# Substitutions in an antibody Fv modelled against a Haliscomenobacter rhodanese-like protein

Target, a rhodanese-like protein from Haliscomenobacter (possibly a single domain): MNLDACEINRWELLRRQLNNLDQQHFQKLQHELPDAVVLDVRTLAEFEAEHLPAAIHMDYFGADLIEKMDALDKSKTYLVYCRSGRRSVRVCVLMRNSGFEKIYNLDGGMKMWV

Starting Fv: VH: EVQLVESGGGLVQPGGSLRLSCAASGFTGRIKVFSWVRQAPGKGLEWVSVILGESLTFYADSVKGRFTISRHNSKNTLYLQMNSLRAEDTAVYYCARENVYFDVWGQGTTVTVSS VL: DIVMTQSPSFLSASVGDRVTITCRASQGFDINLAWYQQKPGKAPKLLIYAASKLQSGVPSRFSGSGSGTEFTLTISSLQPEDFATYYCQQTDEFFNYTFGQGTKLEIK

Predicted starting complex, target first:
Amino acid sequence: MNLDACEINRWELLRRQLNNLDQQHFQKLQHELPDAVVLDVRTLAEFEAEHLPAAIHMDYFGADLIEKMDALDKSKTYLVYCRSGRRSVRVCVLMRNSGFEKIYNLDGGMKMWV
Amino acid sequence: EVQLVESGGGLVQPGGSLRLSCAASGFTGRIKVFSWVRQAPGKGLEWVSVILGESLTFYADSVKGRFTISRHNSKNTLYLQMNSLRAEDTAVYYCARENVYFDVWGQGTTVTVSS
Amino acid sequence: DIVMTQSPSFLSASVGDRVTITCRASQGFDINLAWYQQKPGKAPKLLIYAASKLQSGVPSRFSGSGSGTEFTLTISSLQPEDFATYYCQQTDEFFNYTFGQGTKLEIK
Repeated sequence: MNLDACEINRWELLRRQLNNLDQQHFQKLQHELPDAVVLDVRTLAEFEAEHLPAAIHMDYFGADLIEKMDALDKSKTYLVYCRSGRRSVRVCVLMRNSGFEKIYNLDGGMKMWV
Repeated sequence: EVQLVESGGGLVQPGGSLRLSCAASGFTGRIKVFSWVRQAPGKGLEWVSVILGESLTFYADSVKGRFTISRHNSKNTLYLQMNSLRAEDTAVYYCARENVYFDVWGQGTTVTVSS
Repeated sequence: DIVMTQSPSFLSASVGDRVTITCRASQGFDINLAWYQQKPGKAPKLLIYAASKLQSGVPSRFSGSGSGTEFTLTISSLQPEDFATYYCQQTDEFFNYTFGQGTKLEIK
């Protein structure tokens, strides 16, 4: 890991390469793209307690994460979120390196959602 | 049955080079995340390197600049090119598939760096 | 780097004992923690993922708990086949994984 000038961890370096959206731009894009898929990568318990409307659940910690990802239509736009933004960055990186092109991360996750 | 098999270990002098291979079989589809993890004699586990997808790579500081992880274009085969080898690189080298955690491991291949 | 520190480094116990191994992280993370078992001459085997979830095929006497900086592996009734070295691993720092130094569990 290259930690010049200040300590920037690997997660932050990868996050900066993604299409990161705040809540307002995330909602706007979902409205403008009715075929976009909202992808909830939180645990099943978090998803069942509450989740964004029409979200598809794909648990980051699930044993079938890669299988579920491979079953997704790679031509679609994906709006990916988790609780704090850490898990969703990792999923976005996996998807980007697995042939997905239109991927957006909810920066700060649902914790910042008002 | 899913399986990872390492090969290419051996005895090499300090400053030498060695290339390890890891062949995967029994997996459905292409493995997305491959890592090398090593264990020096009598010591704990140390993550060495990872490749995600085709070309996104990361390295532990102890090997950066000396080791190169890569994979075959069409096969589920992982490589580790080790250059400028040092005595402290002596270890059993495992390849592992990652699904957030290392759920499949090979049996390891032994590298000994000694004069 | 997130440093993972296990305690104890060595544990001597009898068949039937309840044993607890602790793993502490140098900085907090959610539940991105795995436990592995390694027997001499063998590759590590995943026991617990996401701090508390039991991997398929692992006996129910194994359990995991914790979040943040402190995590625990418990074996409720030790069996002869459980004498091994146990490692924790953090997976929170993306592609910079670190393992604890290990806990060797020996028969008393």

The site combines a target loop bearing Tyr60, Phe61 and Ala63 with helices that present hydrophobic residues (Trp11, Leu14, Ile66, Leu94) among charged ones (Arg10, Asp70, Arg86, Arg90). Binder residues are marked VH or VL, and unmarked residues belong to the target. Numbering is sequential along each chain. All structures and binding outcomes are computational predictions, with no measurement behind them.

Each mutant is built on, and compared with, the best design so far.

## VH Tyr101His

VH Tyr101His leaves predicted binding about the same and is not kept. The CDR-H3 tyrosine only grazes Phe61, Gly62 and Ala63, and histidine makes no stable contact, so there is probably little to lose here.

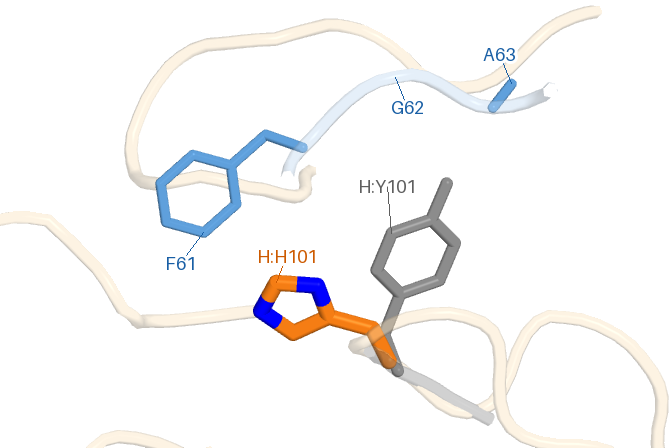
VH Tyr101His beside Phe61, Gly62 and Ala63, with the old side chain gray, the new one orange and target residues blue. These views use one predicted model apiece and draw its polar contacts as dashes; the text goes by what most predictions agree on, which may be fewer bonds.

## VH Val100Thr

VH Val100Thr scores level with the best design so far and is set aside. In CDR-H3, valine packs against Tyr60 and Phe61, whereas the similarly shaped but polar threonine hydrogen-bonds to the Tyr60 backbone. VH Lys32 also loses Met69, and VL Lys53 its salt bridge to Asp59. The new bond may offset these losses.

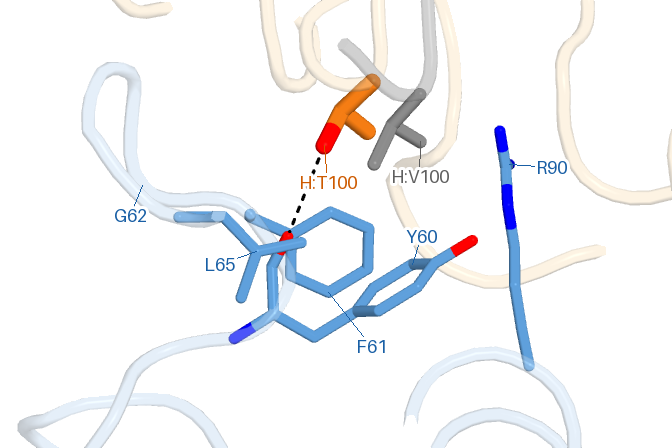
VH Val100Thr with Tyr60, Phe61, Gly62, Leu65 and Arg90.

## VH Gly53Tyr

VH Gly53Tyr is predicted to weaken binding and is dropped. Glycine in CDR-H2 merely brushes Asn97, while tyrosine packs against Leu94, Asn97 and Ser98. VL Asp92 and VL Asn96 gain packing on Arg86 and Arg10, respectively, but VH Leu52 loses Asn97 and VH Lys32 loses Met69. The ring may displace its neighbors, or the loop may need glycine's flexibility.

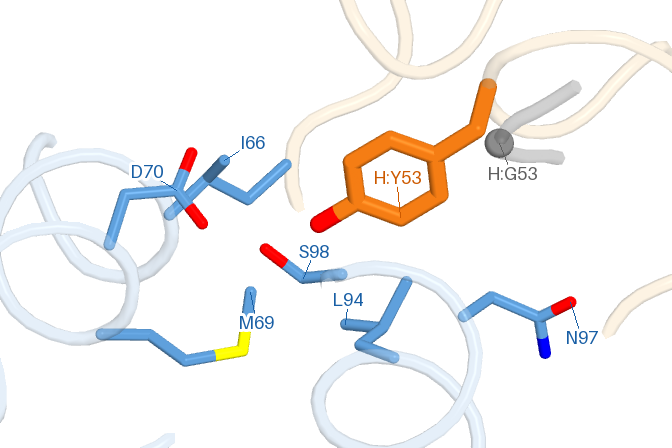
VH Gly53Tyr with Ile66, Met69, Asp70, Leu94, Asn97 and Ser98.

## VH Tyr59His

VH Tyr59His makes no appreciable difference to predicted binding and is not retained. Either ring at this CDR-H2 position has only glancing contact with Arg10. In CDR-H1, VH Lys32 gives up Ile66, Met69 and Asp70, while VH Ile31 takes over the first two and the VH Arg30 backbone bonds to Asp70. The same patch stays covered, which may explain the tie.

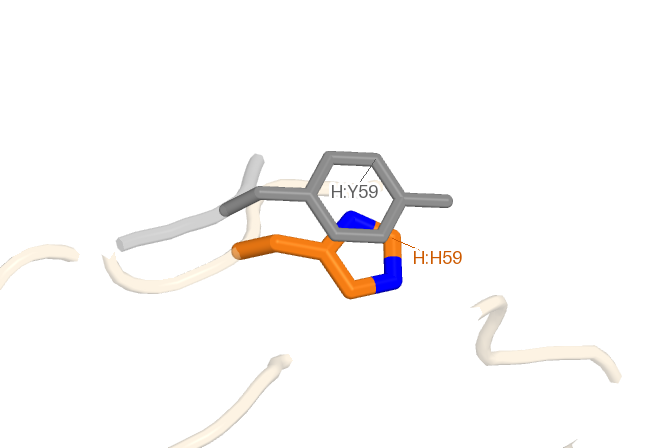
VH Tyr59His, with no target residue near enough to be drawn.

## VH Leu52Phe

With VH Leu52Phe the modelled interface deteriorates, so leucine stays. This CDR-H2 leucine lies against Leu94 and Asn97, but phenylalanine keeps only Leu94, and VL Phe94 loses Trp11. A larger, flat ring seems to fit this helical surface less well than a branched aliphatic side chain.

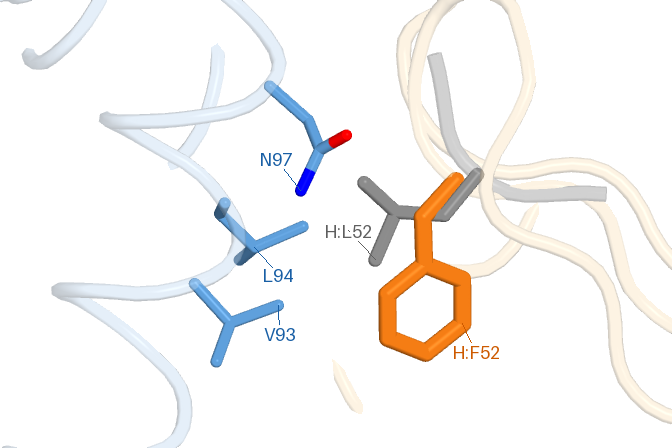
VH Leu52Phe with Val93, Leu94 and Asn97.

## VL Thr91Gln

VL Thr91Gln is expected neither to help nor to hurt, and is left out. Both side chains in CDR-L3 only skim Arg90, so glutamine's extra reach finds no partner. The neighboring VL Asp92 loses its salt bridge to Arg86 at no evident cost.

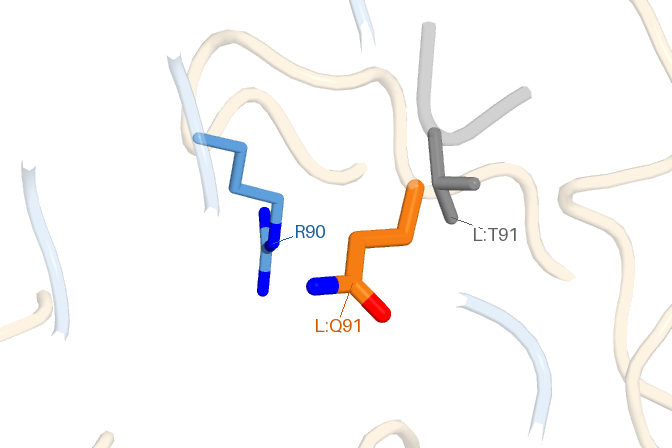
VL Thr91Gln beside Arg90.

## VL Tyr49Ser

VL Tyr49Ser leaves the modelled interface about as good as before and is not adopted. The framework tyrosine lightly touches Phe61 and Ala63, whereas serine has no lasting contact. VH Tyr101 now packs against Phe61, perhaps making up for the missing ring.

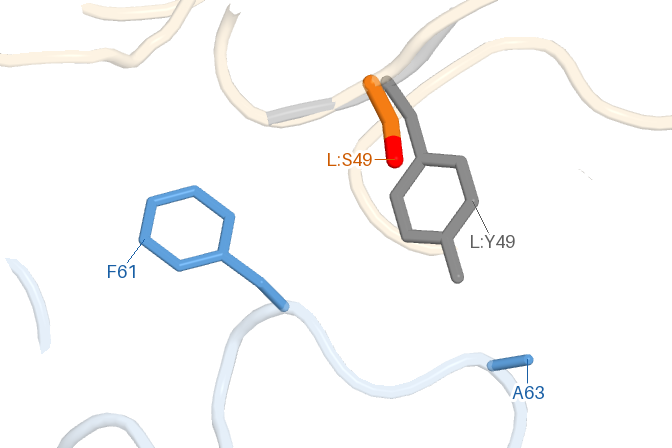
VL Tyr49Ser with Phe61 and Ala63.

## VH Phe58Ala

VH Phe58Ala is predicted to strengthen binding, and this mutant becomes the best design so far. Phenylalanine in CDR-H2 packs against Arg10 and Leu14. Alanine instead touches Leu3, and VH Leu56 picks up Leu14. Removing the ring plausibly lets the loop settle closer to the target's N-terminal region while another hydrophobic residue covers Leu14.

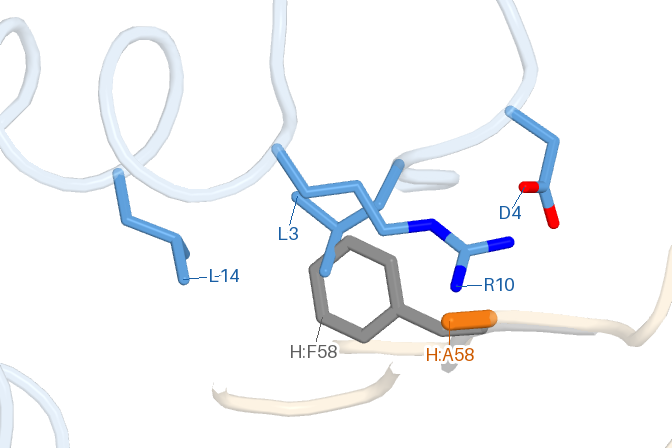
VH Phe58Ala with Leu3, Asp4, Arg10 and Leu14.

## VL Lys53Phe

VL Lys53Phe is expected to hurt binding and is discarded. The CDR-L2 lysine forms a salt bridge with Asp59, while phenylalanine finds no stable partner, although VL Tyr49 gains packing on Phe61. A positive charge probably suits this acidic spot better than a ring. The bridge may not be the whole explanation, since VH Val100Thr loses it without a net penalty.

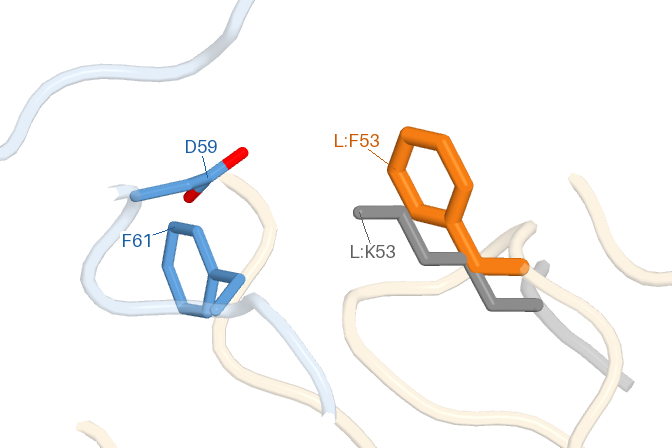
VL Lys53Phe with Asp59 and Phe61.

## VL Asp92Tyr

With VL Asp92Tyr the modelled interface improves, and the substitution is carried forward alongside VH Phe58Ala. In the best design so far, this CDR-L3 aspartate makes salt bridges and backbone hydrogen bonds to Arg86 and Arg90. Tyrosine keeps the backbone bond to Arg86 and packs against that residue. VH Glu98 now pairs with Arg90, while VL Asp30 loses its bridge to Arg83. Arginine's flat guanidinium group and long aliphatic stem are good partners for an aromatic ring, which may be worth more here than an exposed charge pair.

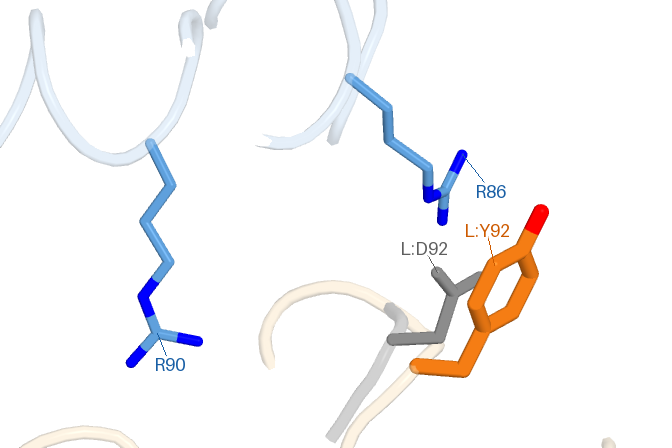
VL Asp92Tyr with Arg86 and Arg90.

## VL Phe95Asp

VL Phe95Asp scores below the best design so far and is rejected. The CDR-L3 phenylalanine packs against Leu14 and bonds to Arg10 through its backbone. Aspartate gives up both contacts to lie against Arg10 in a salt bridge. VH Thr57 replaces VH Tyr59 as a backbone partner of Arg10, and VH Lys64 no longer sits near that like charge. These seemingly favorable electrostatics apparently do not repay the lost hydrophobic contact.

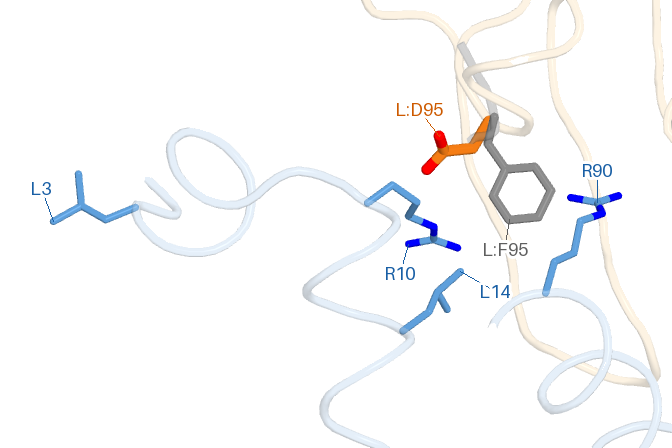
VL Phe95Asp with Leu3, Arg10, Leu14 and Arg90.

## VL Ala50Val

VL Ala50Val is predicted to weaken binding, so alanine remains. Both residues pack against Phe61 from CDR-L2, but with valine VH Asn99 loses Ile66. The extra bulk may hold the target slightly away from CDR-H3, though the contacts give only a partial explanation.

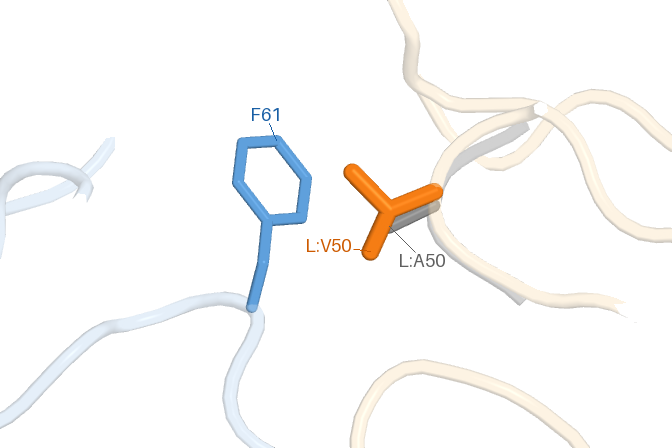
VL Ala50Val beside Phe61.

## VH Tyr59His, revisited

On the current background, VH Tyr59His again scores about level and is not kept. Tyrosine by now bonds to Arg10 through its backbone. Histidine preserves this, adds packing and both backbone and side-chain hydrogen bonds to Asp4, and VH Lys64 is no longer close to Arg10. The contacts do not explain why these additions bring no predicted gain.

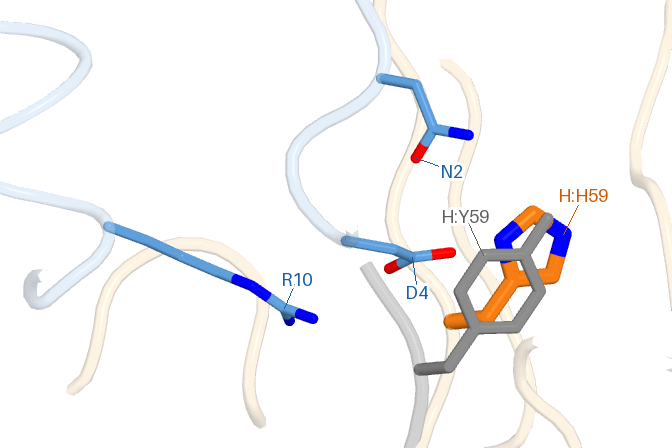
VH Tyr59His with Asn2, Asp4 and Arg10.

## VH Tyr59Val

VH Tyr59Val has no clear effect on predicted binding, and tyrosine stays. Valine retains the backbone bond to Arg10 and adds one to Asp4, and VH Lys64 again parts from Arg10. The similar results for tyrosine, histidine and valine suggest that this position acts mainly through its backbone.

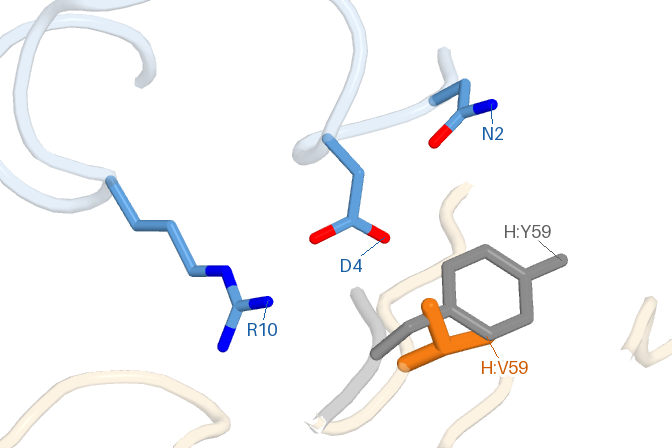
VH Tyr59Val with Asn2, Asp4 and Arg10.

## VL Tyr92Ser

With VL Tyr92Ser the modelled interface deteriorates, and tyrosine is retained. Serine keeps the backbone bond to Arg86 but no longer packs against it, and new contact between VL Phe95 and Arg90 does not compensate. Since both aspartate and serine score below tyrosine, the benefit likely comes from the ring itself rather than simply from removing a charge.

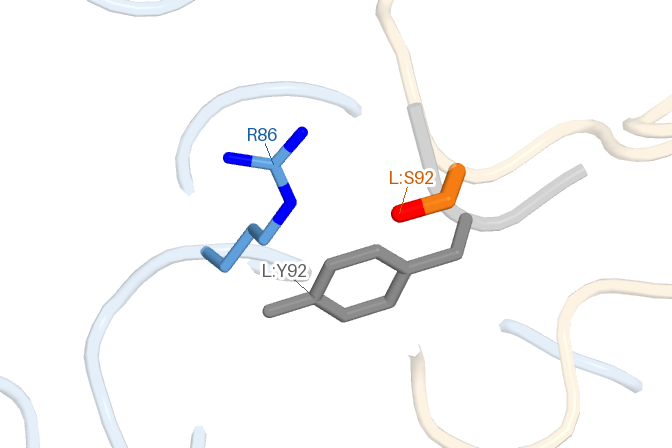
VL Tyr92Ser beside Arg86.

## The resulting design

The best design overall carries VH Phe58Ala and VL Asp92Tyr. It scores far above the starting Fv, and its interface is predicted with moderate confidence.

Final Fv: VH: EVQLVESGGGLVQPGGSLRLSCAASGFTGRIKVFSWVRQAPGKGLEWVSVILGESLTAYADSVKGRFTISRHNSKNTLYLQMNSLRAEDTAVYYCARENVYFDVWGQGTTVTVSS VL: DIVMTQSPSFLSASVGDRVTITCRASQGFDINLAWYQQKPGKAPKLLIYAASKLQSGVPSRFSGSGSGTEFTLTISSLQPEDFATYYCQQTYEFFNYTFGQGTKLEIK

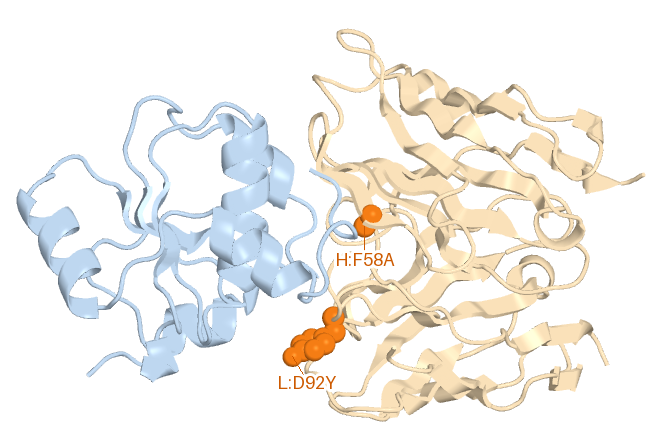
The final complex, with the target pale blue, the binder pale orange and the side chains that differ from the start as orange spheres.

## What the predictions favor against this target

The predictions favor an aromatic CDR-L3, with VL Tyr92 against Arg86 and VL Phe95 against Leu14. Between them, VL Phe94, which is never substituted, covers Trp11, Leu14, Arg86, Val89 and Arg90. Despite the arginines on this face, aspartate fares worse than the ring at both VL 92 and VL 95.

In CDR-H2 they favor modest side chains: leucine at VH 52 against Val93, Leu94 and Asn97, glycine at VH 53, and alanine at VH 58, with VH Leu56 covering Leu14. Phe61 is met by VL Ile31, VL Asn32 and a small VL Ala50, while VH Asn99 holds the Ala63 backbone and Ile66.

The final model pairs VH Lys32 with Asp70, VH Lys64 with Asp4 and VH Glu98 with Arg90, although none of these positions is tested directly. Lysine is preferred to phenylalanine at VL 53, near Asp59. VH 59, 100 and 101 and VL 49 and 91 tolerate the substitutions tried without predicted gain.

The changes to avoid, on these predictions, are rings at VH 52, 53 or 58, added bulk at VL 50, and trading the aromatic packing of CDR-L3 for small polar or acidic side chains.